Designing a helical minibinder against an anti-sigma factor antagonist

The surface this binder covers is a mostly helical face of an anti-sigma factor antagonist from an unclassified Ignavibacteriales bacterium, where nonpolar side chains, small residues and a few charges lie side by side. The binder, 63 residues long, meets it with two helices. All structures and effects on binding here are computed predictions, not measurements.

The target, possibly one domain of a larger protein: MKFSSENREGMTIENVHLARATYNCAEEFKEILNKNITKNNFNFIVNLEECKYMDSTFLGALVSISKKLKELGGSLKIANLHSEALILFEITGMMRIFEVYKNVDEAVANFTNSVEK

The starting binder: HREFDEAARELSRFADRFLGNVDAGNYGVEGPTEEQKDRFAARNLAILLEMAYELLELRRRMQ

Modelled complex:
């Protein structure tokens, strides 16, 4: 299974079970995410614990999804970025688009504190 | 030092332009389709990632 989805505290967590997330799976990922957008939840966490590499197409999908969620009043949070990906996010300025958290628990905690339930 | 600093400035200018355009919804066309937005992001990110890898390589050579 390349992706799995779960719900926690009003957020949808999208787990990426690929060591390499590339153009081959970017459209499938977008379809899964879009399918899980409901009027009750525009807030997502992308869990990259297992993912060590992302190409520009997959990252572009994350940028596009983040903008879409923001326009709907929601958010896209990134959790468990490996150190090399984190360095690239810092250098390229992608931290200006994405909220990055050490793990899923911290991302969920940030959401519940800001929304107050 | 100068080569690294110039590469870092070039990357920063490119990133600012790209990310500012995304933030403003400016994809170079009026009423962009989702496919046009995705292609814009992927193309610019490919360039940006290559710049980042070149910058990291320059840093390693200076050591």
């Amino acid at each position: 299974m390349k992706f799995s989805s779960e719900n926690r505290e009003g957020m949808t967590i999208e787990n990426v079970h690929l060591a390499r997330a590339t153009y081959n799976c970017a459209e499938e990922f977008k379809e899964i995410l879009n399918k899980n957008i409901t009027k009750n939840n525009f807030n997502f966490i992308v869990n990259l614990e297992e993912c060590k590499y992302m190409d520009s197409t997959f990252l572009g999908a994350l940028v596009s999804i983040s903008k879409k969620l923001k326009e709907l009043g929601g958010s896209l949070k990134i959790a468990n970025l490996h150190s090399e990906a984190l360095i690239l996010f810092e250098i390229t300025g992608m931290m200006r688009i994405f909220e990055v958290y050490k793990n899923v628990d911290e991302a969920v905690a940030n959401f519940t504190n800001s929304v107050e339930k | 030092h100068r080569e690294f600093d110039e590469a870092a400035r070039e990357l920063s200018r490119f990133a600012d332009r790209f990310l500012g355009n995304v933030d403003a919804g400016n994809y170079g066309v009026e009423g962009p389709t989702e496919e046009q937005k995705d292609r814009f992001a992927a193309r610019n990110l490919a360039i940006l990632l290559e710049m980042a890898y070149e910058l990291l390589e320059l840093r390693r050579r200076m050591q």

Mutations are always in the binder, and the residues they contact are the target's. Each trial is compared with the running best, initially the starting binder.

Trial 1 is F14Y+A42S. Phe14, in the first helix, has no steady contact, while Ala42, in the second, grazes target Ser56, Thr57 and Gly60. The pair is expected to hurt badly, leaving no reliable model of the complex. Each mutation adds a hydroxyl, which can be costly if buried without a partner.

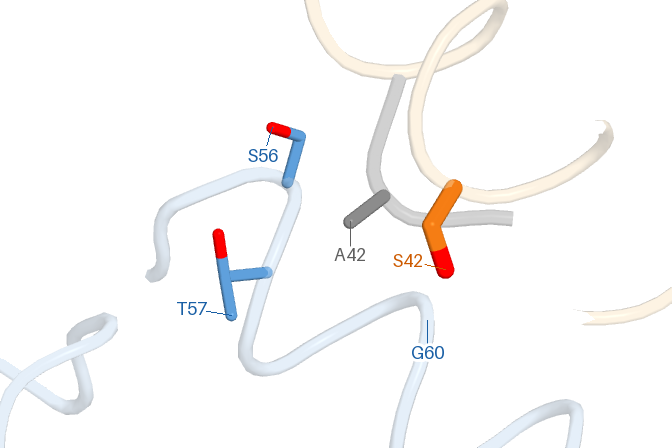
A42S near target Ser56, Thr57 and Gly60, with the old side chain gray, the new one orange and target residues blue. These views use one predicted model apiece and draw its polar contacts as dashes; the text follows the consensus of the predictions, so the two can differ.

Trial 2 makes D23Y+L56S. Asp23, in the first helix, has a backbone hydrogen bond to target Lys67, and Leu56, in the second, rests against Ile91. This is expected to hurt severely, and the binder's placement becomes uncertain. Serine may be too small and polar to cover an isoleucine, though the tyrosine could also be responsible.

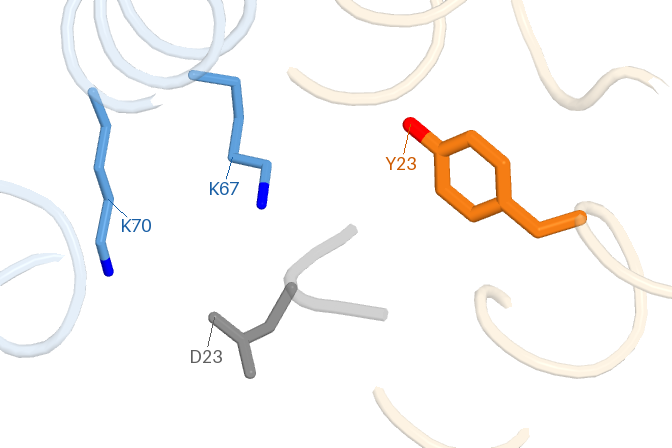
D23Y, overlaid on the earlier pose, with target Lys67 and Lys70.

In trial 3, D38E+A52P changes the second helix. Asp38 forms a salt bridge with target Lys30 and a hydrogen bond with Ser64, close to the like charge of Glu27, and Ala52 lies against Ile91. The change is expected to hurt greatly, with no dependable binding mode. Proline is the natural suspect because it breaks a helix's backbone hydrogen bonding.

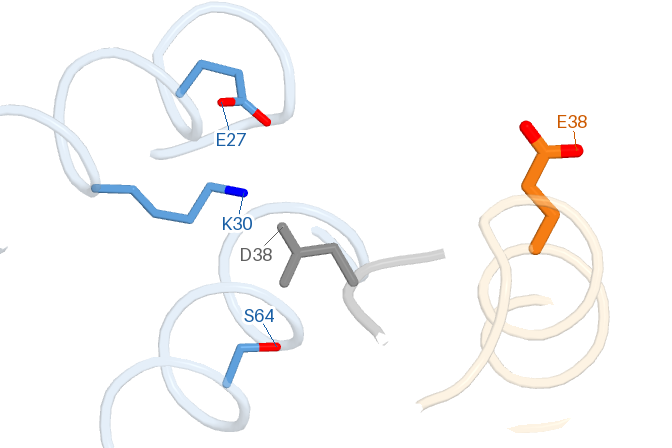
D38E, overlaid on the earlier pose, with target Glu27, Lys30 and Ser64.

Trial 4 tests D16S+L56Y. Asp16, in the first helix, makes a salt bridge with target Arg96, and Leu56 covers Ile91. Together the mutations are expected to hurt considerably, and no convincing complex forms. Serine gives up the charge pairing and tyrosine may crowd Ile91, so either could explain it.

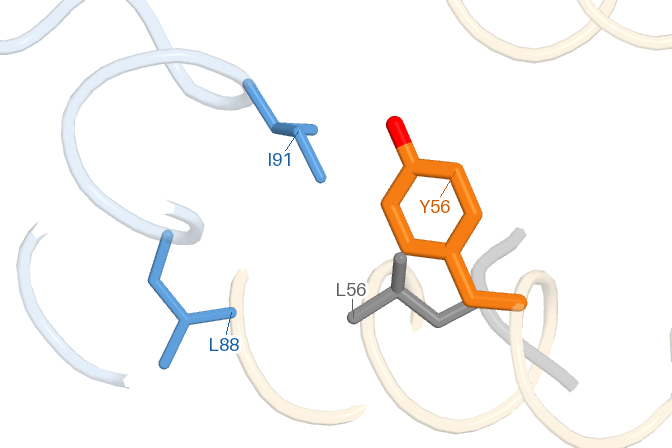
L56Y, overlaid on the earlier pose, with target Leu88 and Ile91.

Trial 5 combines A15L+D16E+A41Q. Ala15 brushes target Thr92 and Arg96, Asp16 pairs with Arg96, and Ala41, in the second helix, sits over Gly60. The set is expected to hurt badly, and the model cannot settle on an arrangement. All three side chains grow, and glutamine may bring a polar amide where it cannot be satisfied.

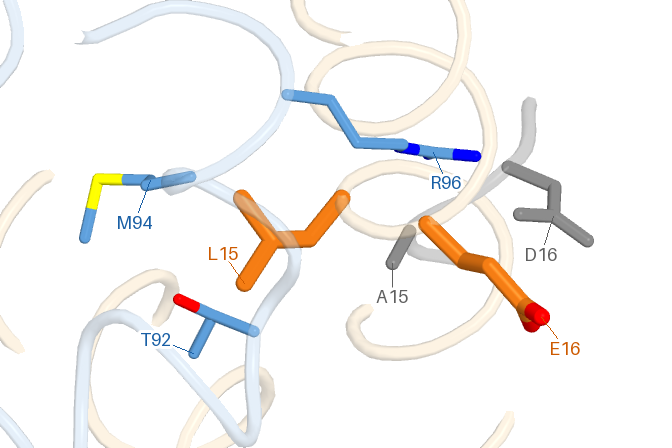
A15L and D16E, overlaid on the earlier pose, with target Thr92, Met94 and Arg96.

Trial 6, L48W+L49I+Y53L, reshapes the second helix's nonpolar face. Leu48 meets target Thr92, Leu49 meets Ser56 and Leu59, and Tyr53 meets Leu88. This is expected to hurt greatly, leaving the docking unresolved. The face stays hydrophobic, so shape may be the problem, particularly tryptophan's bulk.

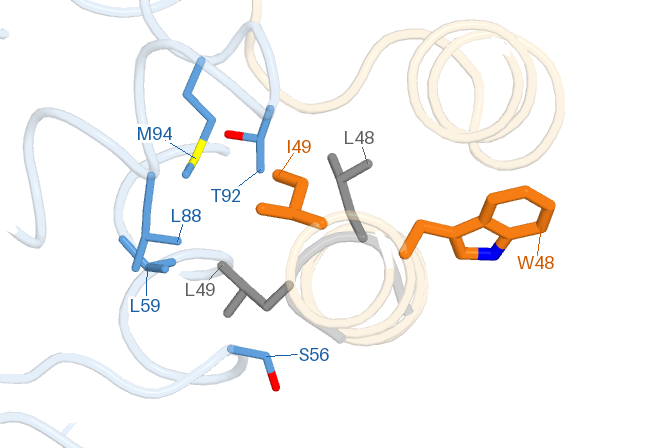
L48W and L49I, overlaid on the earlier pose, with target Ser56, Leu59, Leu88, Thr92 and Met94.

Trial 7 makes L48I+Y53N+L56V, at residues that cover target Thr92, Leu88 and Ile91 respectively. It is expected to hurt severely, and no trustworthy complex emerges. Asparagine and valine offer less nonpolar surface than their predecessors, which probably leaves this patch poorly covered.

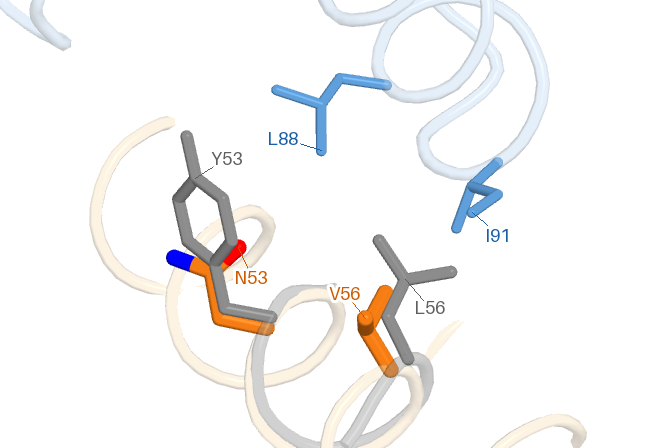
L56V and Y53N, overlaid on the earlier pose, with target Leu88 and Ile91.

Trial 8 is D23N+L45A+L55M. Asp23 has its backbone bond to target Lys67, Leu45 nestles among Ser56, Leu59 and Met94, and Leu55 has no lasting contact. The combination is expected to hurt badly, with the binder's position in doubt. Trimming Leu45 to alanine plausibly opens a cavity in the middle of the interface.

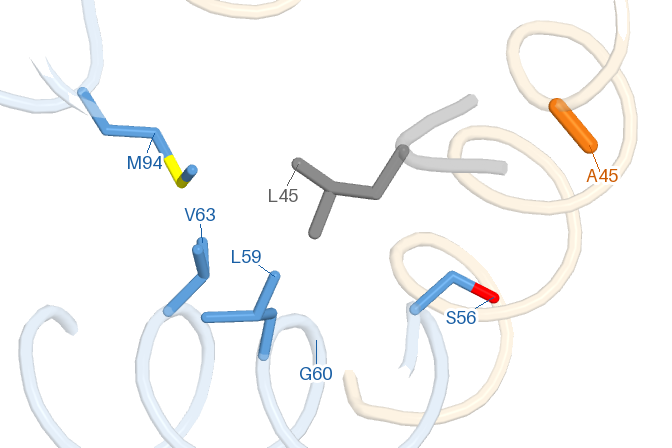
L45A, overlaid on the earlier pose, with target Ser56, Leu59, Val63 and Met94.

Trial 9 introduces A15T+L45I+L49Y. Ala15 lightly touches target Thr92 and Arg96, while both leucines contact Ser56 and Leu59, and Leu45 also reaches Met94. These mutations are expected to hurt a great deal, and the modelled complex is unreliable. Threonine and isoleucine branch next to the backbone, which suits helices less well, and tyrosine may not fit leucine's space.

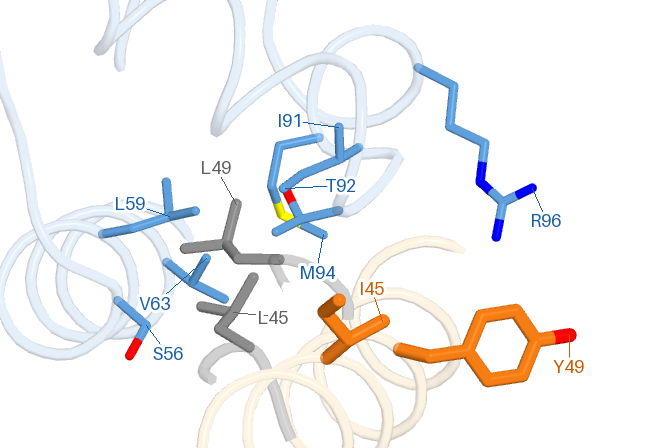
L45I and L49Y with target Ser56, Leu59, Thr92 and Met94.

In trial 10, the mutations are L19N+D38T+A46S. Leu19, in the first helix, lies across target Gly93, Arg96 and Ile97. Asp38 bonds to Lys30 and Ser64, and Ala46 skims Ser56. The variant is expected to hurt greatly, with no credible placement. It probably sacrifices both a nonpolar anchor and a salt bridge.

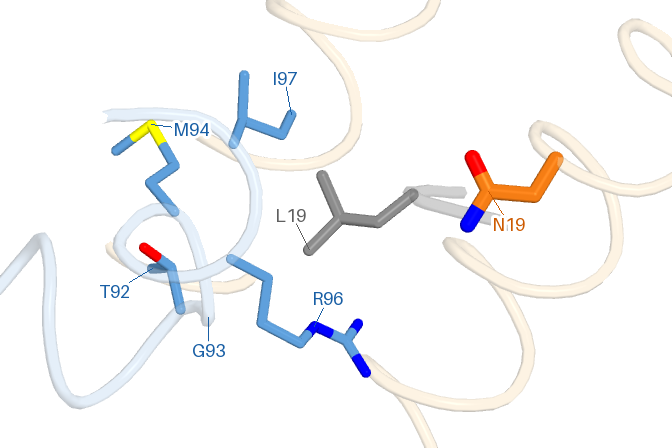
L19N, overlaid on the earlier pose, with target Gly93, Arg96 and Ile97.

Trial 11 pairs D16E+K37P. Asp16 is the partner of target Arg96, and Lys37, in the second helix, only grazes Ser64. The pair is expected to hurt badly. Yet Glu16 keeps the salt bridge, and although Pro37 has no steady contact, binder Tyr27 gains one with target Lys67 and binder Ala41 with Val63. The contacts do not explain the loss, though proline may strain the helix.

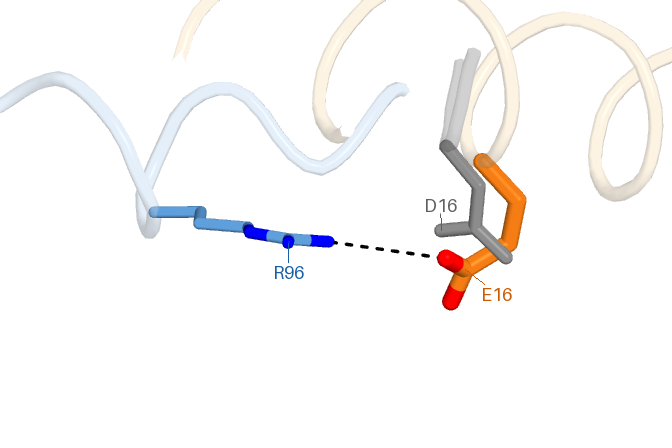
D16E with target Arg96.

Trial 12 makes A46N+A52F. Ala46 just reaches target Ser56, and Ala52 sits against Ile91. This is expected to hurt severely, and the docking is again uncertain. An alanine already in contact may leave no room for a phenyl ring, and asparagine is a poor helix former.

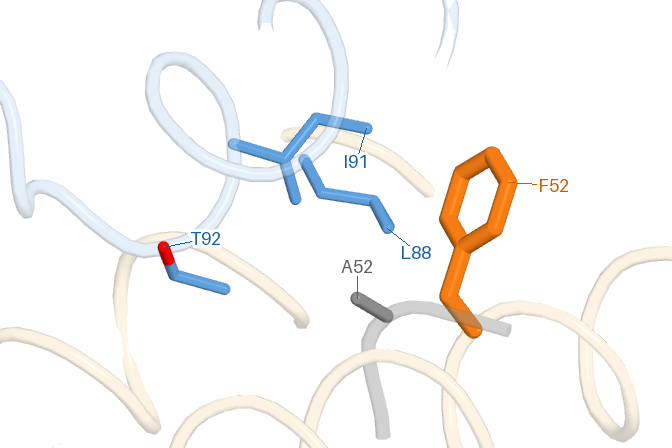
A52F, overlaid on the earlier pose, with target Leu88, Ile91 and Thr92.

Trial 13 tests A41I+Y53W, replacing the residues over target Gly60 and Leu88. The change is expected to hurt greatly, with no well-defined complex. Isoleucine's early branch or tryptophan's wider ring may fit poorly, but their effects cannot be separated.

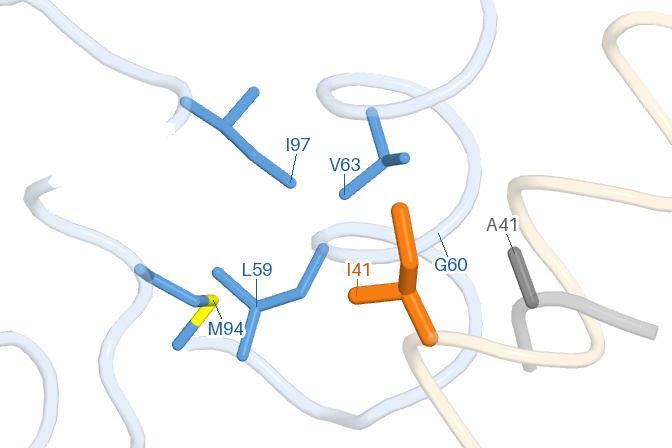
A41I, overlaid on the earlier pose, with target Leu59, Gly60 and Val63.

Trial 14 is V22I+A46K. Val22, in the first helix, hydrogen bonds through its backbone to target Lys67, and Ala46 brushes Ser56. The pair is expected to help, and it becomes the running best. Ile22 keeps the bond and now reaches Val63, while Lys46 still only brushes Ser56. The added nonpolar contact is the likelier reason, though neither mutation is tested alone.

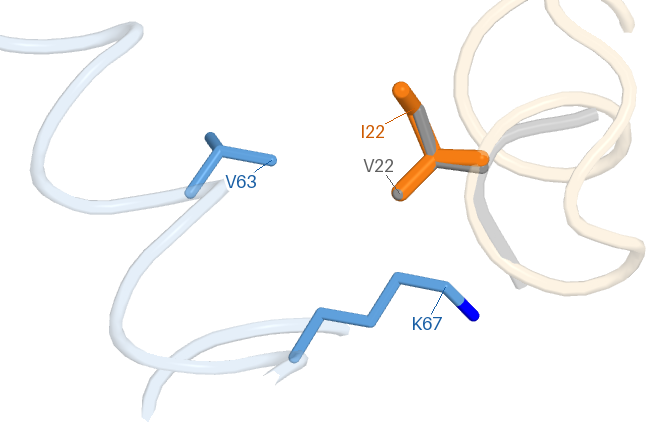
V22I with target Val63 and Lys67.

Trial 15 adds L19F+E54R. Leu19 covers target Gly93, Arg96 and Ile97, and Glu54, in the second helix, has no steady contact. These mutations are expected to help, and both are carried forward. Phe19 retains leucine's contacts and extends to Met94, while Arg54 stays clear of the target. A flat ring may suit the opening that glycine leaves, although the charge reversal could contribute indirectly.

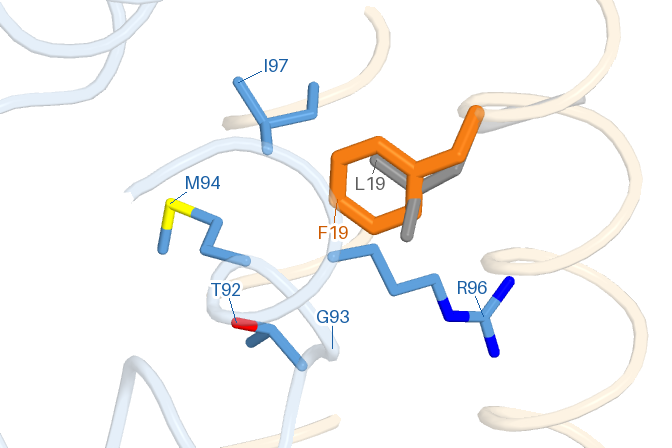
L19F with target Gly93, Met94, Arg96 and Ile97.

Trial 16 makes F19S+L48I. Phe19 spans target Gly93, Met94, Arg96 and Ile97, and Leu48 leans on Thr92. This is expected to hurt badly, so the running best stands. Ser19 touches only Ile97, whereas Ile48 still meets Thr92. Binder Phe18 gains contact with target Ile97, and binder Leu56 loses target Ile87. The emptied site at position 19 is the probable cause, consistent with the poor showing of the variant carrying asparagine there.

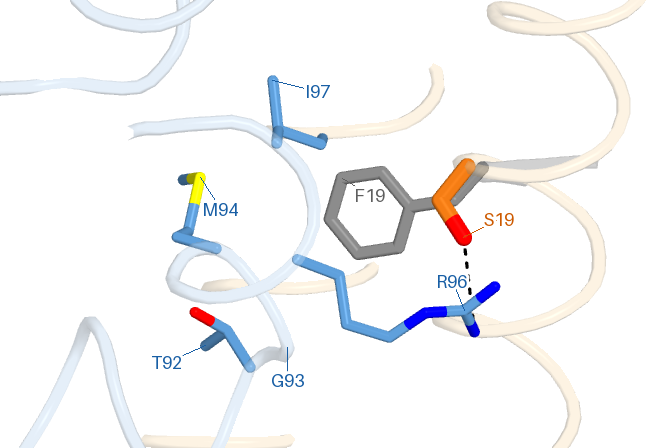
F19S with target Gly93, Met94, Arg96 and Ile97.

Trial 17 combines D23K+A41L+K46A. By now Asp23 only grazes target Lys67, while Ala41 sits over Gly60 and Lys46 skims Ser56. The set is expected to help and gives a new running best. Leu41 covers Val63 and Ser64 as well as Gly60, and Lys23 and the restored Ala46 remain marginal contacts. Binder Tyr27 comes to rest on target Lys67, while binder Asp38 loses its bond to target Ser64. Leucine probably fills the space above the glycine, in a way that the polar glutamine and early-branching isoleucine tried before may not.

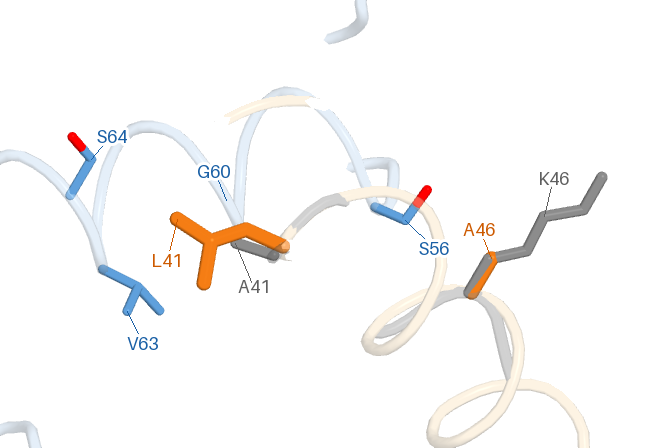
A41L and K46A with target Ser56, Gly60, Val63 and Ser64.

Trial 18 tests L41V+L49I+Y53F. Leu41 covers target Gly60, Val63 and Ser64, Leu49 meets Ser56 and Leu59, and Tyr53 meets Leu88. The mutations are expected to hurt and are not kept. Val41 no longer reaches Ser64, Ile49 loses Leu59, and binder Tyr27 leaves target Lys67, while Phe53 stays on Leu88. Side chains that branch early seem to lack leucine's reach here.

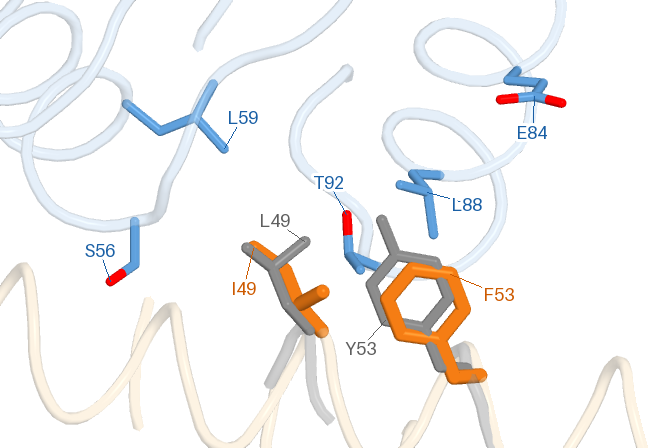
L49I and Y53F with target Ser56, Leu59 and Leu88.

Trial 19 is L41F+L49F, replacing the leucine over target Gly60, Val63 and Ser64 and the one against Ser56 and Leu59. It is expected to hurt greatly. Phe41 holds only Val63, while Phe49 adds Asp55 and Thr92. Target Lys67 trades its contacts with binder Ile22 and Tyr27 for salt bridges with binder Glu34 and Asp38. Asp38 also moves away from target Glu27, and binder Tyr53 hydrogen bonds to the target's own Tyr53. The rings appear to shift the binder, and the new contacts do not compensate.

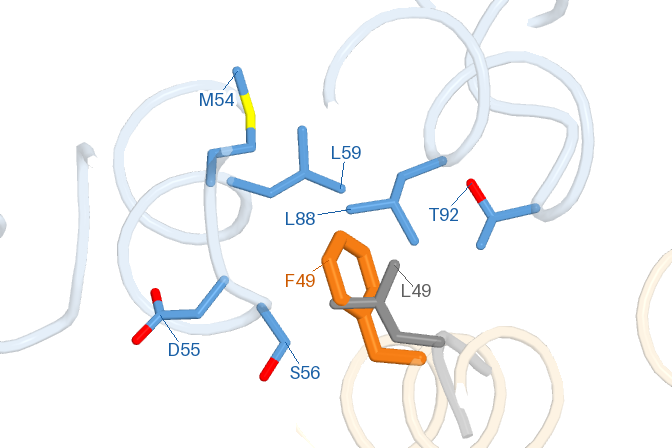
L49F with target Asp55, Ser56, Leu59 and Thr92.

The overall best is the design from trial 17, carrying L19F+V22I+D23K+A41L+E54R. It is predicted to bind far better than the starting binder, with a confidently modelled interface.

Its sequence: HREFDEAARELSRFADRFFGNIKAGNYGVEGPTEEQKDRFLARNLAILLEMAYRLLELRRRMQ

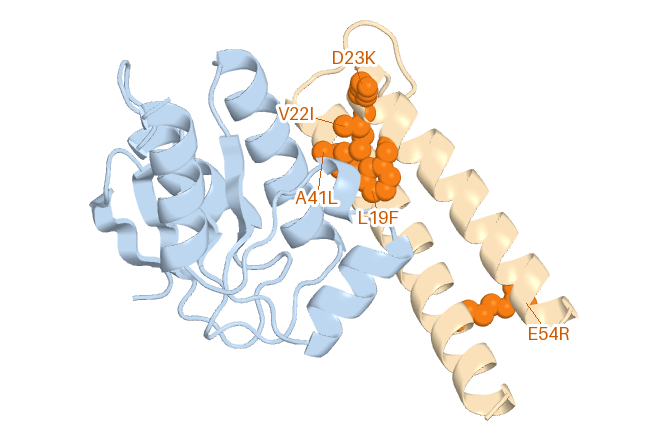
The final complex, with the target pale blue, the binder pale orange and side chains that differ from the start as orange spheres.

The predictions favor a closely fitted nonpolar face, although every trial changes several residues, so single preferences are inferences. On the binder's first helix, they favor phenylalanine at 19 across target Gly93, Met94, Arg96 and Ile97, isoleucine at 22 with its backbone bonded to Lys67, and Leu11 against Ile91. On the second, they favor leucine at 41 over target Gly60, Val63 and Ser64, at 45 and 49 around Leu59, at 48 on Thr92, and at 56 on Ile87 and Ile91. Alanine suits position 42, by target Ser56 and Thr57, and position 52, by Ile91, while binder Tyr53 covers target Leu88. Around this core, binder Asp16 and Asp38 pair with target Arg96 and Lys30, and the binder's loop residue Tyr27 rests on target Lys67.

The predictions argue against proline in the second helix, small or polar replacements for the nonpolar anchors, and either bulky rings or early-branching side chains in place of the second helix's interface leucines.